# A minibinder against Thalassospira pyridoxamine 5'-phosphate oxidase

Target, pyridoxamine 5'-phosphate oxidase from Thalassospira: MSETAPSSSALRQMLRRAARGVLATIAHDHKQLGDGWPTASMVVPACDIDGSPILLISELADHTHHIMADNRVSLVVTEADLITSPAPDAAIQTDTARLTVFGEANRVTTPEVLNRVRQRYLQAHPDAAQYAGFADFGFYRINVAAIYWVGGFGKQRRLSGDKFIPVDVTALTEGHDGIVSHMNADHLDALRDIVGHYTKADANGGWQMQSIDCDGMVLTSDASDIAPLRIDFPRPIMTPGDARDILVEMCKISRA

Starting design, a 64-residue minibinder: MLKLIKKVRTYSEVFGKIYILENFEDDDGNYALKVSDSDGNVELYENVNIGEQLPSIMLEFQKK

Folding the sequences together gives this model.
């Protein structure tokens, strides 16, 4: 049997598409439990350019209080929480794919990093603009130590953080805004053709690039009632040169 | 019965308002959240899960 587990990029794509997840934290000063008990709460994650999870959480919340005392967390996302997953039957749904990310959650305080994670979070979750500026909310980034994926009966994969998260996306990160500007200024026809080939969306929806990351790009329509569109790259990228090459490749495929 | 355990004052650039969030706790550890704004709107949300519900609470409060 040659059925293989998903690539690290495919696993990051699952995380990038998650509408919500379950965050496990270590209880601290809990009124009934004291310290050290595992706790769980629902969160709405986004992803940094390298795929590292981003959280926007309030200092008023228990899970934030827990993180401030011991920042080891895990984050679970499931296929059932993706927009495209079917509703489960009455039977117990244990065969749904799920990804657990283990790591350390750290508050983002460096201005350059904060601006990036804020922008990426708000692009993924636009409604958060109404509260993200509140003094009690902070952006946290998870430094991934390991992941476990379970994909159904007999399928699993474990990766260390250094195999799950790309080693160095610095060049892509620094080049992000330049790539987005260039594509929107000079290559809207390429984006139209890529949408038409790689998605079921109307290619003539007035698509512009909103963001790029190591695993794909997000496009927005000029029509206000059309949701953003994520297009995955066939392989991860690390640099602006890689982005040019993969977009040229995808455009050539779309026009063939 | 309800004891104030945390108070946060914040400014929203989006709405041009100051908000005051007051987290109260009862003897069993159940939370209530009082939200006030600089326009005089006030709402008390009882039996809330702050970590999971604060975004939706703030979105609901903004509809005033």
């Amino acid at each position: 049997m040659s059925e293989t587990a998903p690539s690290s990029s495919a696993l990051r794509q699952m995380l990038r598409r998650a509408a919500r997840g379950v965050l496990a934290t270590i209880a601290h000063d809990h009124k009934q439990l004291g310290d050290g008990w595992p706790t769980a709460s629902m969160v709405v994650p986004a992803c940094d350019i390298d795929g590292s999870p981003i959280l926007l959480i309030s200092e008023l919340a228990d899970h934030t209080h827990h993180i401030m005392a011991d920042n080891r967390v895990s984050l679970v996302v499931t296929e059932a929480d993706l927009i495209t997953s079917p509703a489960p039957d009455a039977a117990i749904q244990t065969d749904t794919a799920r990804l657990t990310v283990f790591g350390e959650a750290n508050r983002v305080t460096t201005p350059e990093v904060l601006n990036r994670v804020r922008q990426r979070y708000l692009q993924a979750h636009p409604d958060a603009a109404q509260y993200a500026g509140f003094a009690d909310f902070g952006f946290y980034r998870i430094n991934v130590a390991a992941i476990y994926w379970v994909g159904g009966f007999g399928k699993q994969r474990r990766l260390s953080g250094d195999k799950f998260i790309p080693v160095d996306v610095t060049a892509l990160t620094e080049g992000h805004d330049g790539i987005v500007s260039h594509m929107n200024a000079d290559h809207l026809d390429a984006l139209r053709d890529i949408v038409g080939h790689y998605t079921k969306a109307d290619a003539n929806g007035g698509w512009q690039m909103q963001s790029i990351d190591c695993d794909g790009m997000v496009l927005t329509s000029d029509a206000s009632d059309i949701a953003p569109l994520r297009i995955d790259f066939p392989r991860p990228i690390m640099t602006p040169g890689d982005a040019r090459d993969i977009l040229v490749e995808m455009c050539k495929i779309s026009r063939a | 019965m309800l004891k104030l355990i945390k108070k946060v004052r914040t400014y929203s650039e989006v709405f041009g308002k100051i908000y005051i969030l007051e987290n109260f706790e009862d003897d069993d550890g159940n939370y209530a959240l009082k939200v006030s704004d600089s326009d005089g709107n006030v709402e008390l949300y009882e039996n809330v899960n702050i970590g999971e519900q604060l975004p939706s609470i703030m979105l609901e409060f903004q509809k005033k």

The site had two main parts. One ran from target Ser58 to His63, with Ser41 and Met42 alongside and Lys31 and Gln32 at the edge. The other ran from target Asp127 to Phe137 and included the aromatic rings of Tyr131, Phe134 and Phe137. The binder met these surfaces with three strands, nearby loops and a helix.

All structures and effects described here are a model's predictions, plausible but untested by experiment. Each step made one substitution in the parent sequence, meaning the best design up to that point.

## The start of the binder helix

E52K ranked worse than the starting design. Binder Glu52 had rested against target Ser41 and Met42 and hydrogen-bonded to the Met42 backbone. With lysine, the binder could not be placed reliably. A carboxylate can accept a hydrogen bond from a backbone amide and lysine's amine cannot, which may explain the loss.

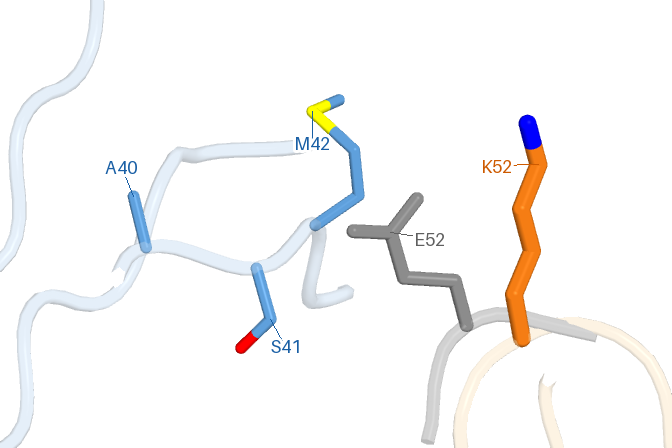
E52K beside target Ala40, Ser41 and Met42, with the old side chain in gray, the new one in orange and target residues in blue. Each close-up shows one of several predicted models, with close polar atoms joined by dashes; the text goes by what most predictions agree on, which may be fewer bonds.

G51Y made predicted binding far weaker. Binder Gly51 had only grazed target Met42, Ala61 and His63, and the tyrosine variant gave no trustworthy complex. The ring was probably too large for the space where the helix approached the target.

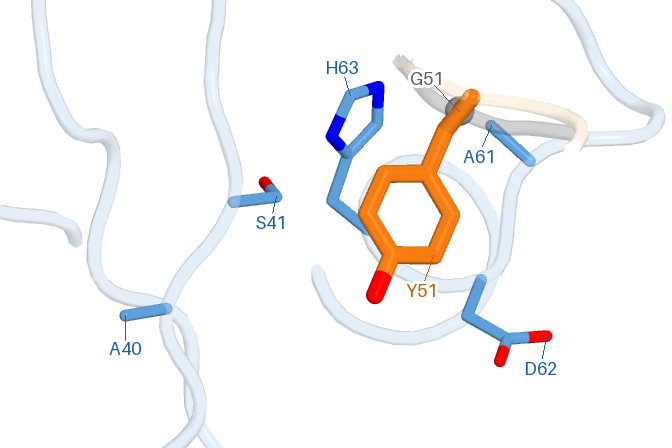
G51Y with target Ala40, Ser41, Ala61, Asp62 and His63.

E52M ranked worse, so the starting design remained the parent sequence. The binding arrangement was again uncertain. Methionine offered a similar reach without lysine's positive charge, which suggests that both variants suffered from losing the glutamate's polar grip on target Met42.

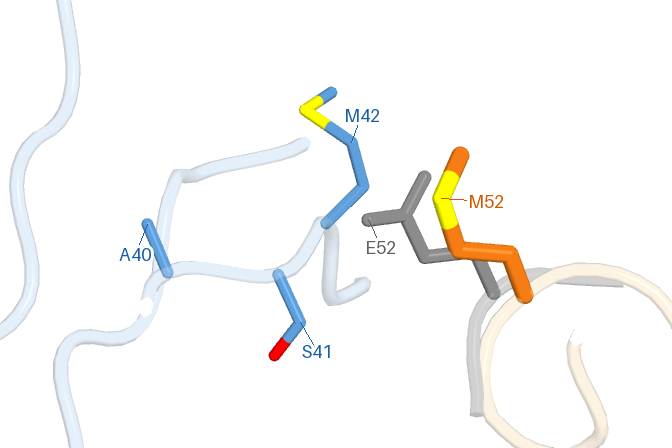
E52M with target Ala40, Ser41 and Met42.

G51D ranked better and was carried forward. Where glycine had made little contact, binder Asp51 sat against target Ser41, Asp62 and His63 and hydrogen-bonded to the backbone of the latter two. Those bonds apparently outweighed repulsion from the nearby Asp62 carboxylate. The position seemed to have room for a short hydrogen-bond acceptor, though not for tyrosine.

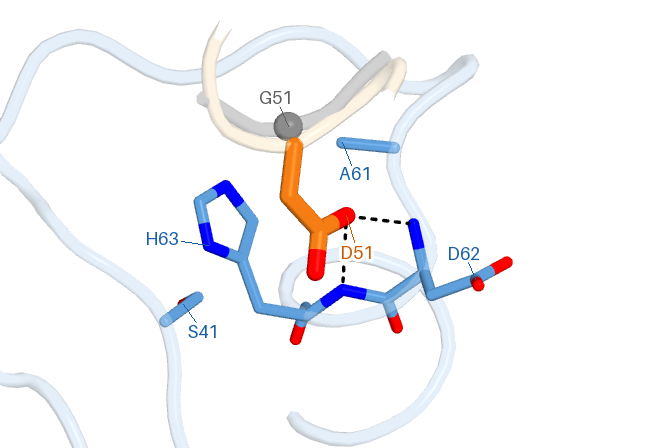
G51D with target Ser41, Ala61, Asp62 and His63.

## The strands facing target Leu60

With N23K, predicted binding grew stronger, and the substitution joined G51D in the parent sequence. Asn23, on the binder's second strand, had scarcely reached target Leu60. The longer lysine hydrogen-bonded to the Leu60 backbone and formed a salt bridge with target Asp62, while binder Asp51 gained contact with target Ala61. The added positive charge may also have eased the closeness of the two aspartates.

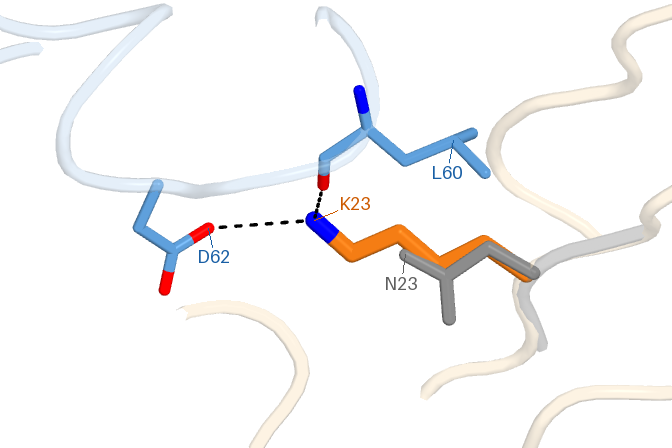
N23K with target Leu60 and Asp62.

L33G ranked far worse and was dropped. Leu33, on the binder's third strand, had only brushed target Leu60, yet without it the model found no dependable placement. So slight a contact does not explain the result. More likely, leucine supported the binder's own fold, since glycine removes hydrophobic bulk and tends to destabilize strands.

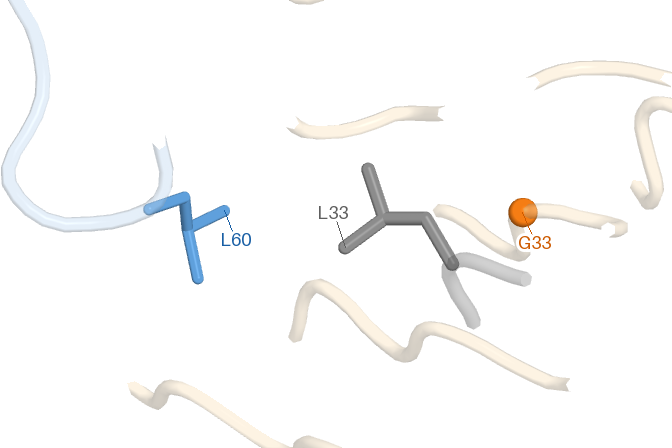
L33G with target Leu60.

V8K left the ranking about level and was not kept. On the binder's first strand, Val8 had touched target Glu59, Leu60 and Asp136. Lysine formed a salt bridge with Glu59 and stayed against Asp136 but lost Leu60, so the new charge pair may simply have offset the lost hydrophobic contact.

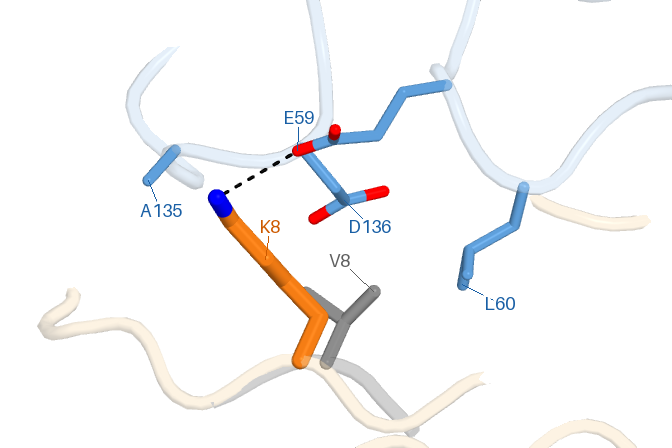
V8K with target Glu59, Leu60, Ala135 and Asp136.

## The loops and the rim

Predicted binding was about the same after F15Y. Phe15, in a binder loop, had lain against target Gln130, and tyrosine made a hydrogen bond to that residue instead. The two interactions appeared to be of similar worth, and phenylalanine stayed.

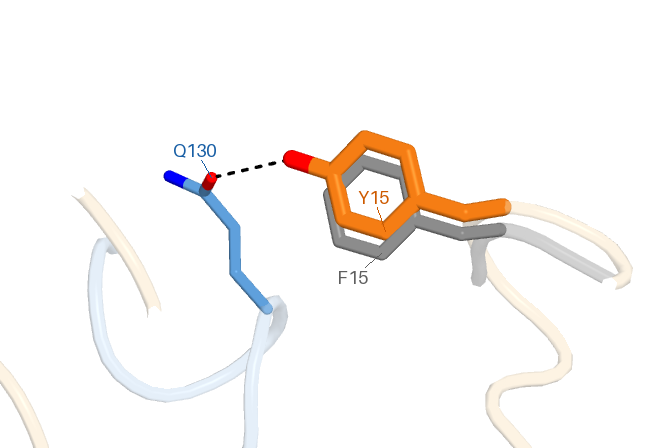
F15Y with target Gln130.

D28Q ranked alongside the parent sequence and did not replace it. Binder Asp28, in another loop, had used its backbone to hydrogen-bond to target Gln32. Glutamine preserved that bond and added one from its side chain. Exposed hydrogen bonds compete with water, which may be why the addition brought no clear benefit.

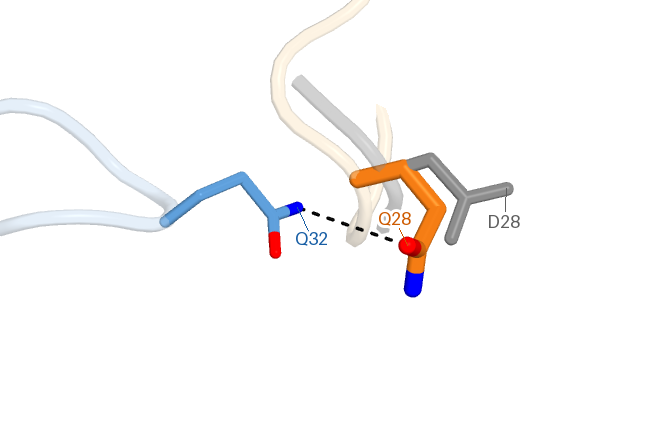
D28Q with target Gln32.

Y11V made no real difference to the ranking and was set aside. Tyr11, on the binder's first strand, had skimmed target Gly133, Phe134 and Ala135, whereas valine skimmed only Gly133. The ring seemed to contribute little to the interface.

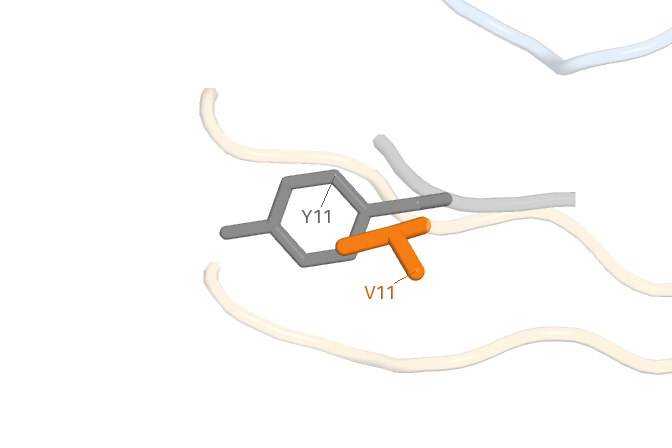
Y11V on the binder, with no target residue near enough to be drawn.

D28E left predicted binding essentially unchanged, so binder Asp28 remained. The backbone hydrogen bond to target Gln32 persisted. A contact made through the main chain would explain why aspartate, glutamine and glutamate served about equally.

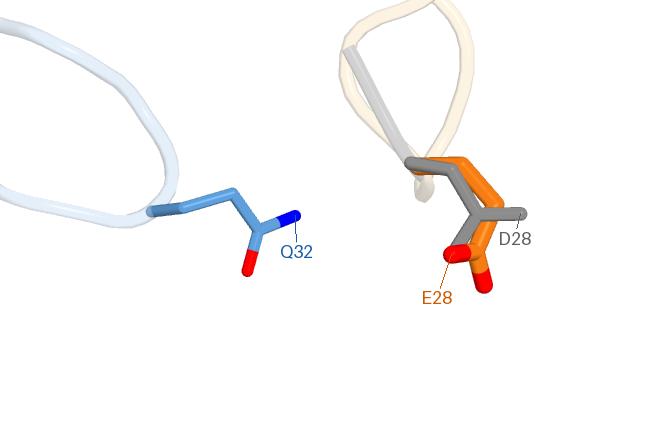
D28E with target Gln32.

## Around target Phe134

Q62F ranked far better and became part of the parent sequence. Gln62, near the end of the binder helix, had made no consistent contact with the target. Phenylalanine settled against target Gln130, Tyr131 and Phe134. Binder Leu21 also gained contact with target Phe134, as did binder Leu59 with target Asp127, while binder Val8 and Pro55 lost target Glu59 and Phe137, respectively. Covering the target's aromatic surface with another ring probably drove the gain.

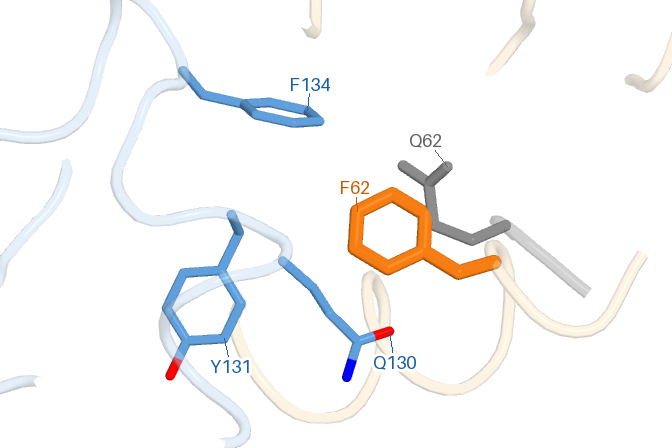
Q62F with target Gln130, Tyr131 and Phe134.

T10M weakened predicted binding and was discarded. Thr10, on the binder's first strand, had contacted target Phe134 and Ala135 and hydrogen-bonded to the Ala135 backbone. Methionine touched target Phe134 and Asp136 but lacked that bond. Binder Lys6 also lost its hydrogen bond to the backbone of target Glu59, and binder Leu21 came away from Phe134, suggesting that the longer side chain disturbed how the sheet sat.

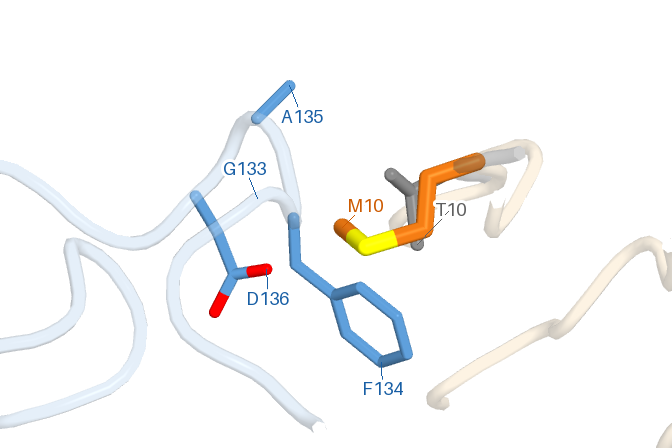
T10M with target Gly133, Phe134, Ala135 and Asp136.

## Near target Lys31 and Asp62

E25I ranked about the same as the parent sequence and was not adopted. Glu25, on the binder's second strand, had formed a salt bridge with target Lys31, and isoleucine leaned against that lysine instead. Nonpolar contact with the lysine's long chain may have been an adequate replacement.

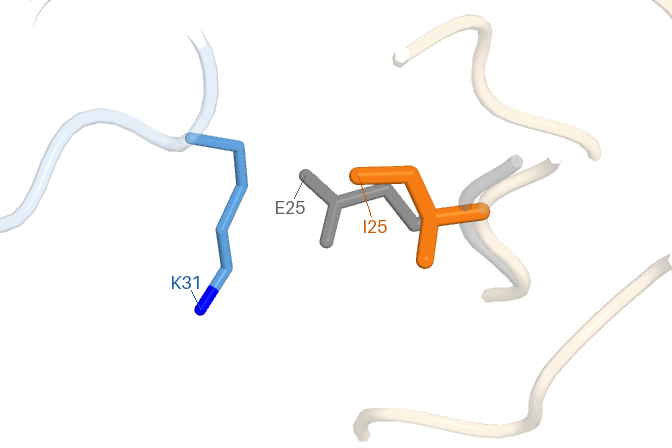
E25I with target Lys31.

After Y31V, predicted binding held steady, and the parent sequence stood. Tyr31, on the binder's third strand, had touched and hydrogen-bonded to target Asp62, whereas valine made no lasting contact. The bond from binder Lys6 to the backbone of target Glu59 also went, along with the contact between binder Leu54 and target Leu60. The contacts do not explain why these losses were tolerated.

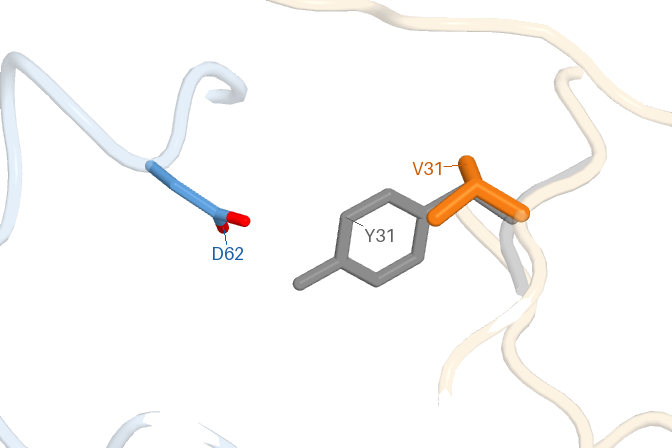
Y31V with target Asp62.

## Along target Asp127 to Phe137

P55V did not appreciably move the ranking, so proline stayed. Pro55, in the binder helix, had rested on target Tyr131, and valine reached both Tyr131 and Phe137. Binder Met58 gained those same two partners, but binder Asp51 lost target Ala61 and binder Leu59 lost target Asp127. Contact seemed to be redistributed along the helix without net gain.

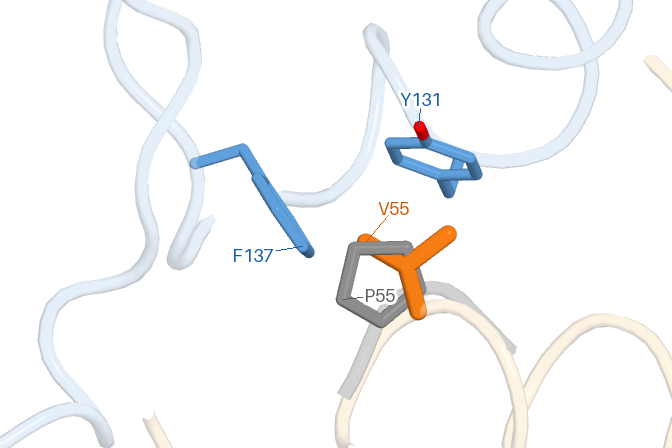
P55V with target Tyr131 and Phe137.

L59M gave comparable predicted binding and was not carried forward. Leu59, in the binder helix, had met target Asp127, Gln130 and Tyr131. Methionine kept Asp127 and Tyr131, while binder Lys6 lost its bond to the backbone of target Glu59. Either hydrophobic side chain appeared to cover this surface adequately.

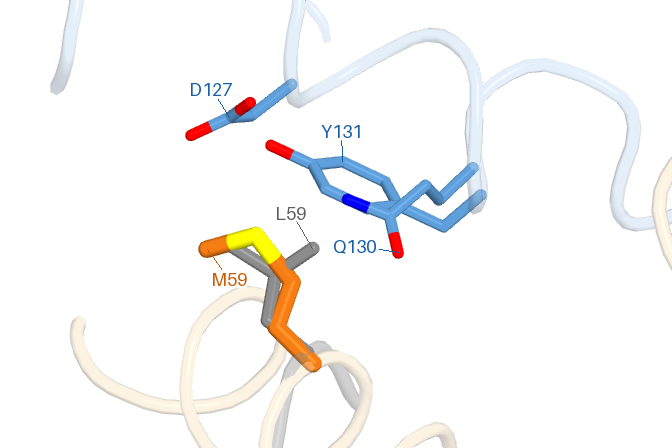
L59M with target Asp127, Gln130 and Tyr131.

T10Q ranked worse, and binder Thr10 was retained. Glutamine kept the contacts with target Phe134 and Ala135, including the backbone hydrogen bond, and added a bond to target Asp136. However, binder Val8 lost Asp136, binder Leu21 lost Phe134, and binder Lys6 lost its bond to the backbone of target Glu59. As with methionine, extra length probably unsettled neighboring contacts. The Lys6 bond alone is an unlikely cause, because it also disappeared in steps that ranked level.

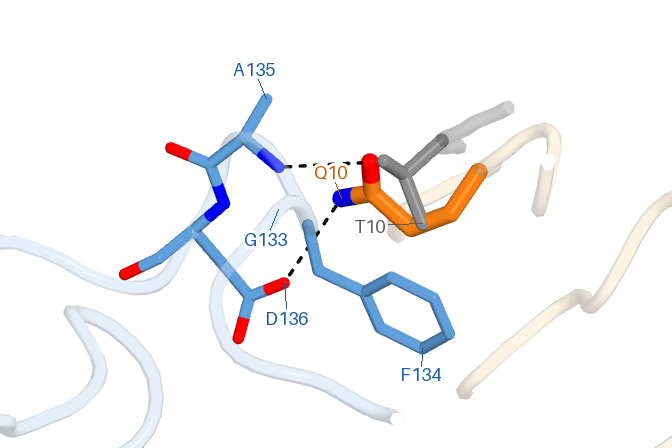
T10Q with target Gly133, Phe134, Ala135 and Asp136.

## The interface as a whole

The best design overall carried N23K/G51D/Q62F. It ranked far better than the starting design, and its interface was modelled with confidence.

Final sequence: MLKLIKKVRTYSEVFGKIYILEKFEDDDGNYALKVSDSDGNVELYENVNIDEQLPSIMLEFFKK

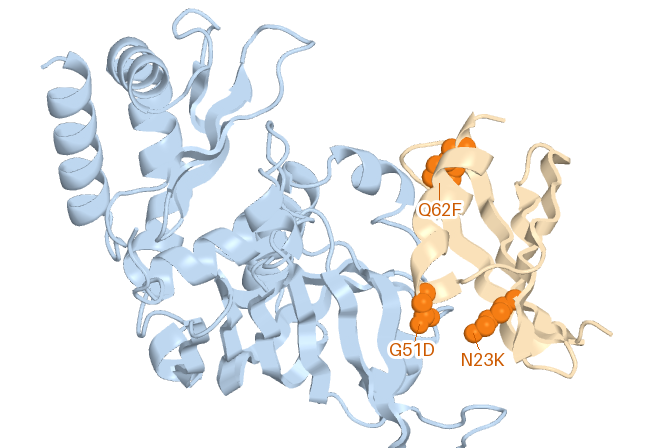
The final complex, with the target in pale blue, the binder in pale orange and the side chains of N23K/G51D/Q62F as orange spheres.

The predictions favored a binder helix held by polar contacts at one end and aromatic contacts at the other. At its start, the acidic side chains of Asp51 and Glu52 bonded to the target backbone at Asp62, His63 and Met42. At its far end, Phe62 lay against target Gln130, Tyr131 and Phe134. On the binder sheet, they favored a long, positive Lys23 facing target Leu60 and Asp62, a compact Thr10 beside target Ala135, and a hydrophobic Leu33 that probably supported the fold.

Binder positions 8, 11, 15, 25, 28, 31, 55 and 59 tolerated the individual substitutions tried, and new hydrogen bonds or salt bridges there brought no clear advantage. By these predictions, the changes to avoid were a bulky ring at position 51, loss of the carboxylate at 52, glycine at 33 and longer side chains at 10.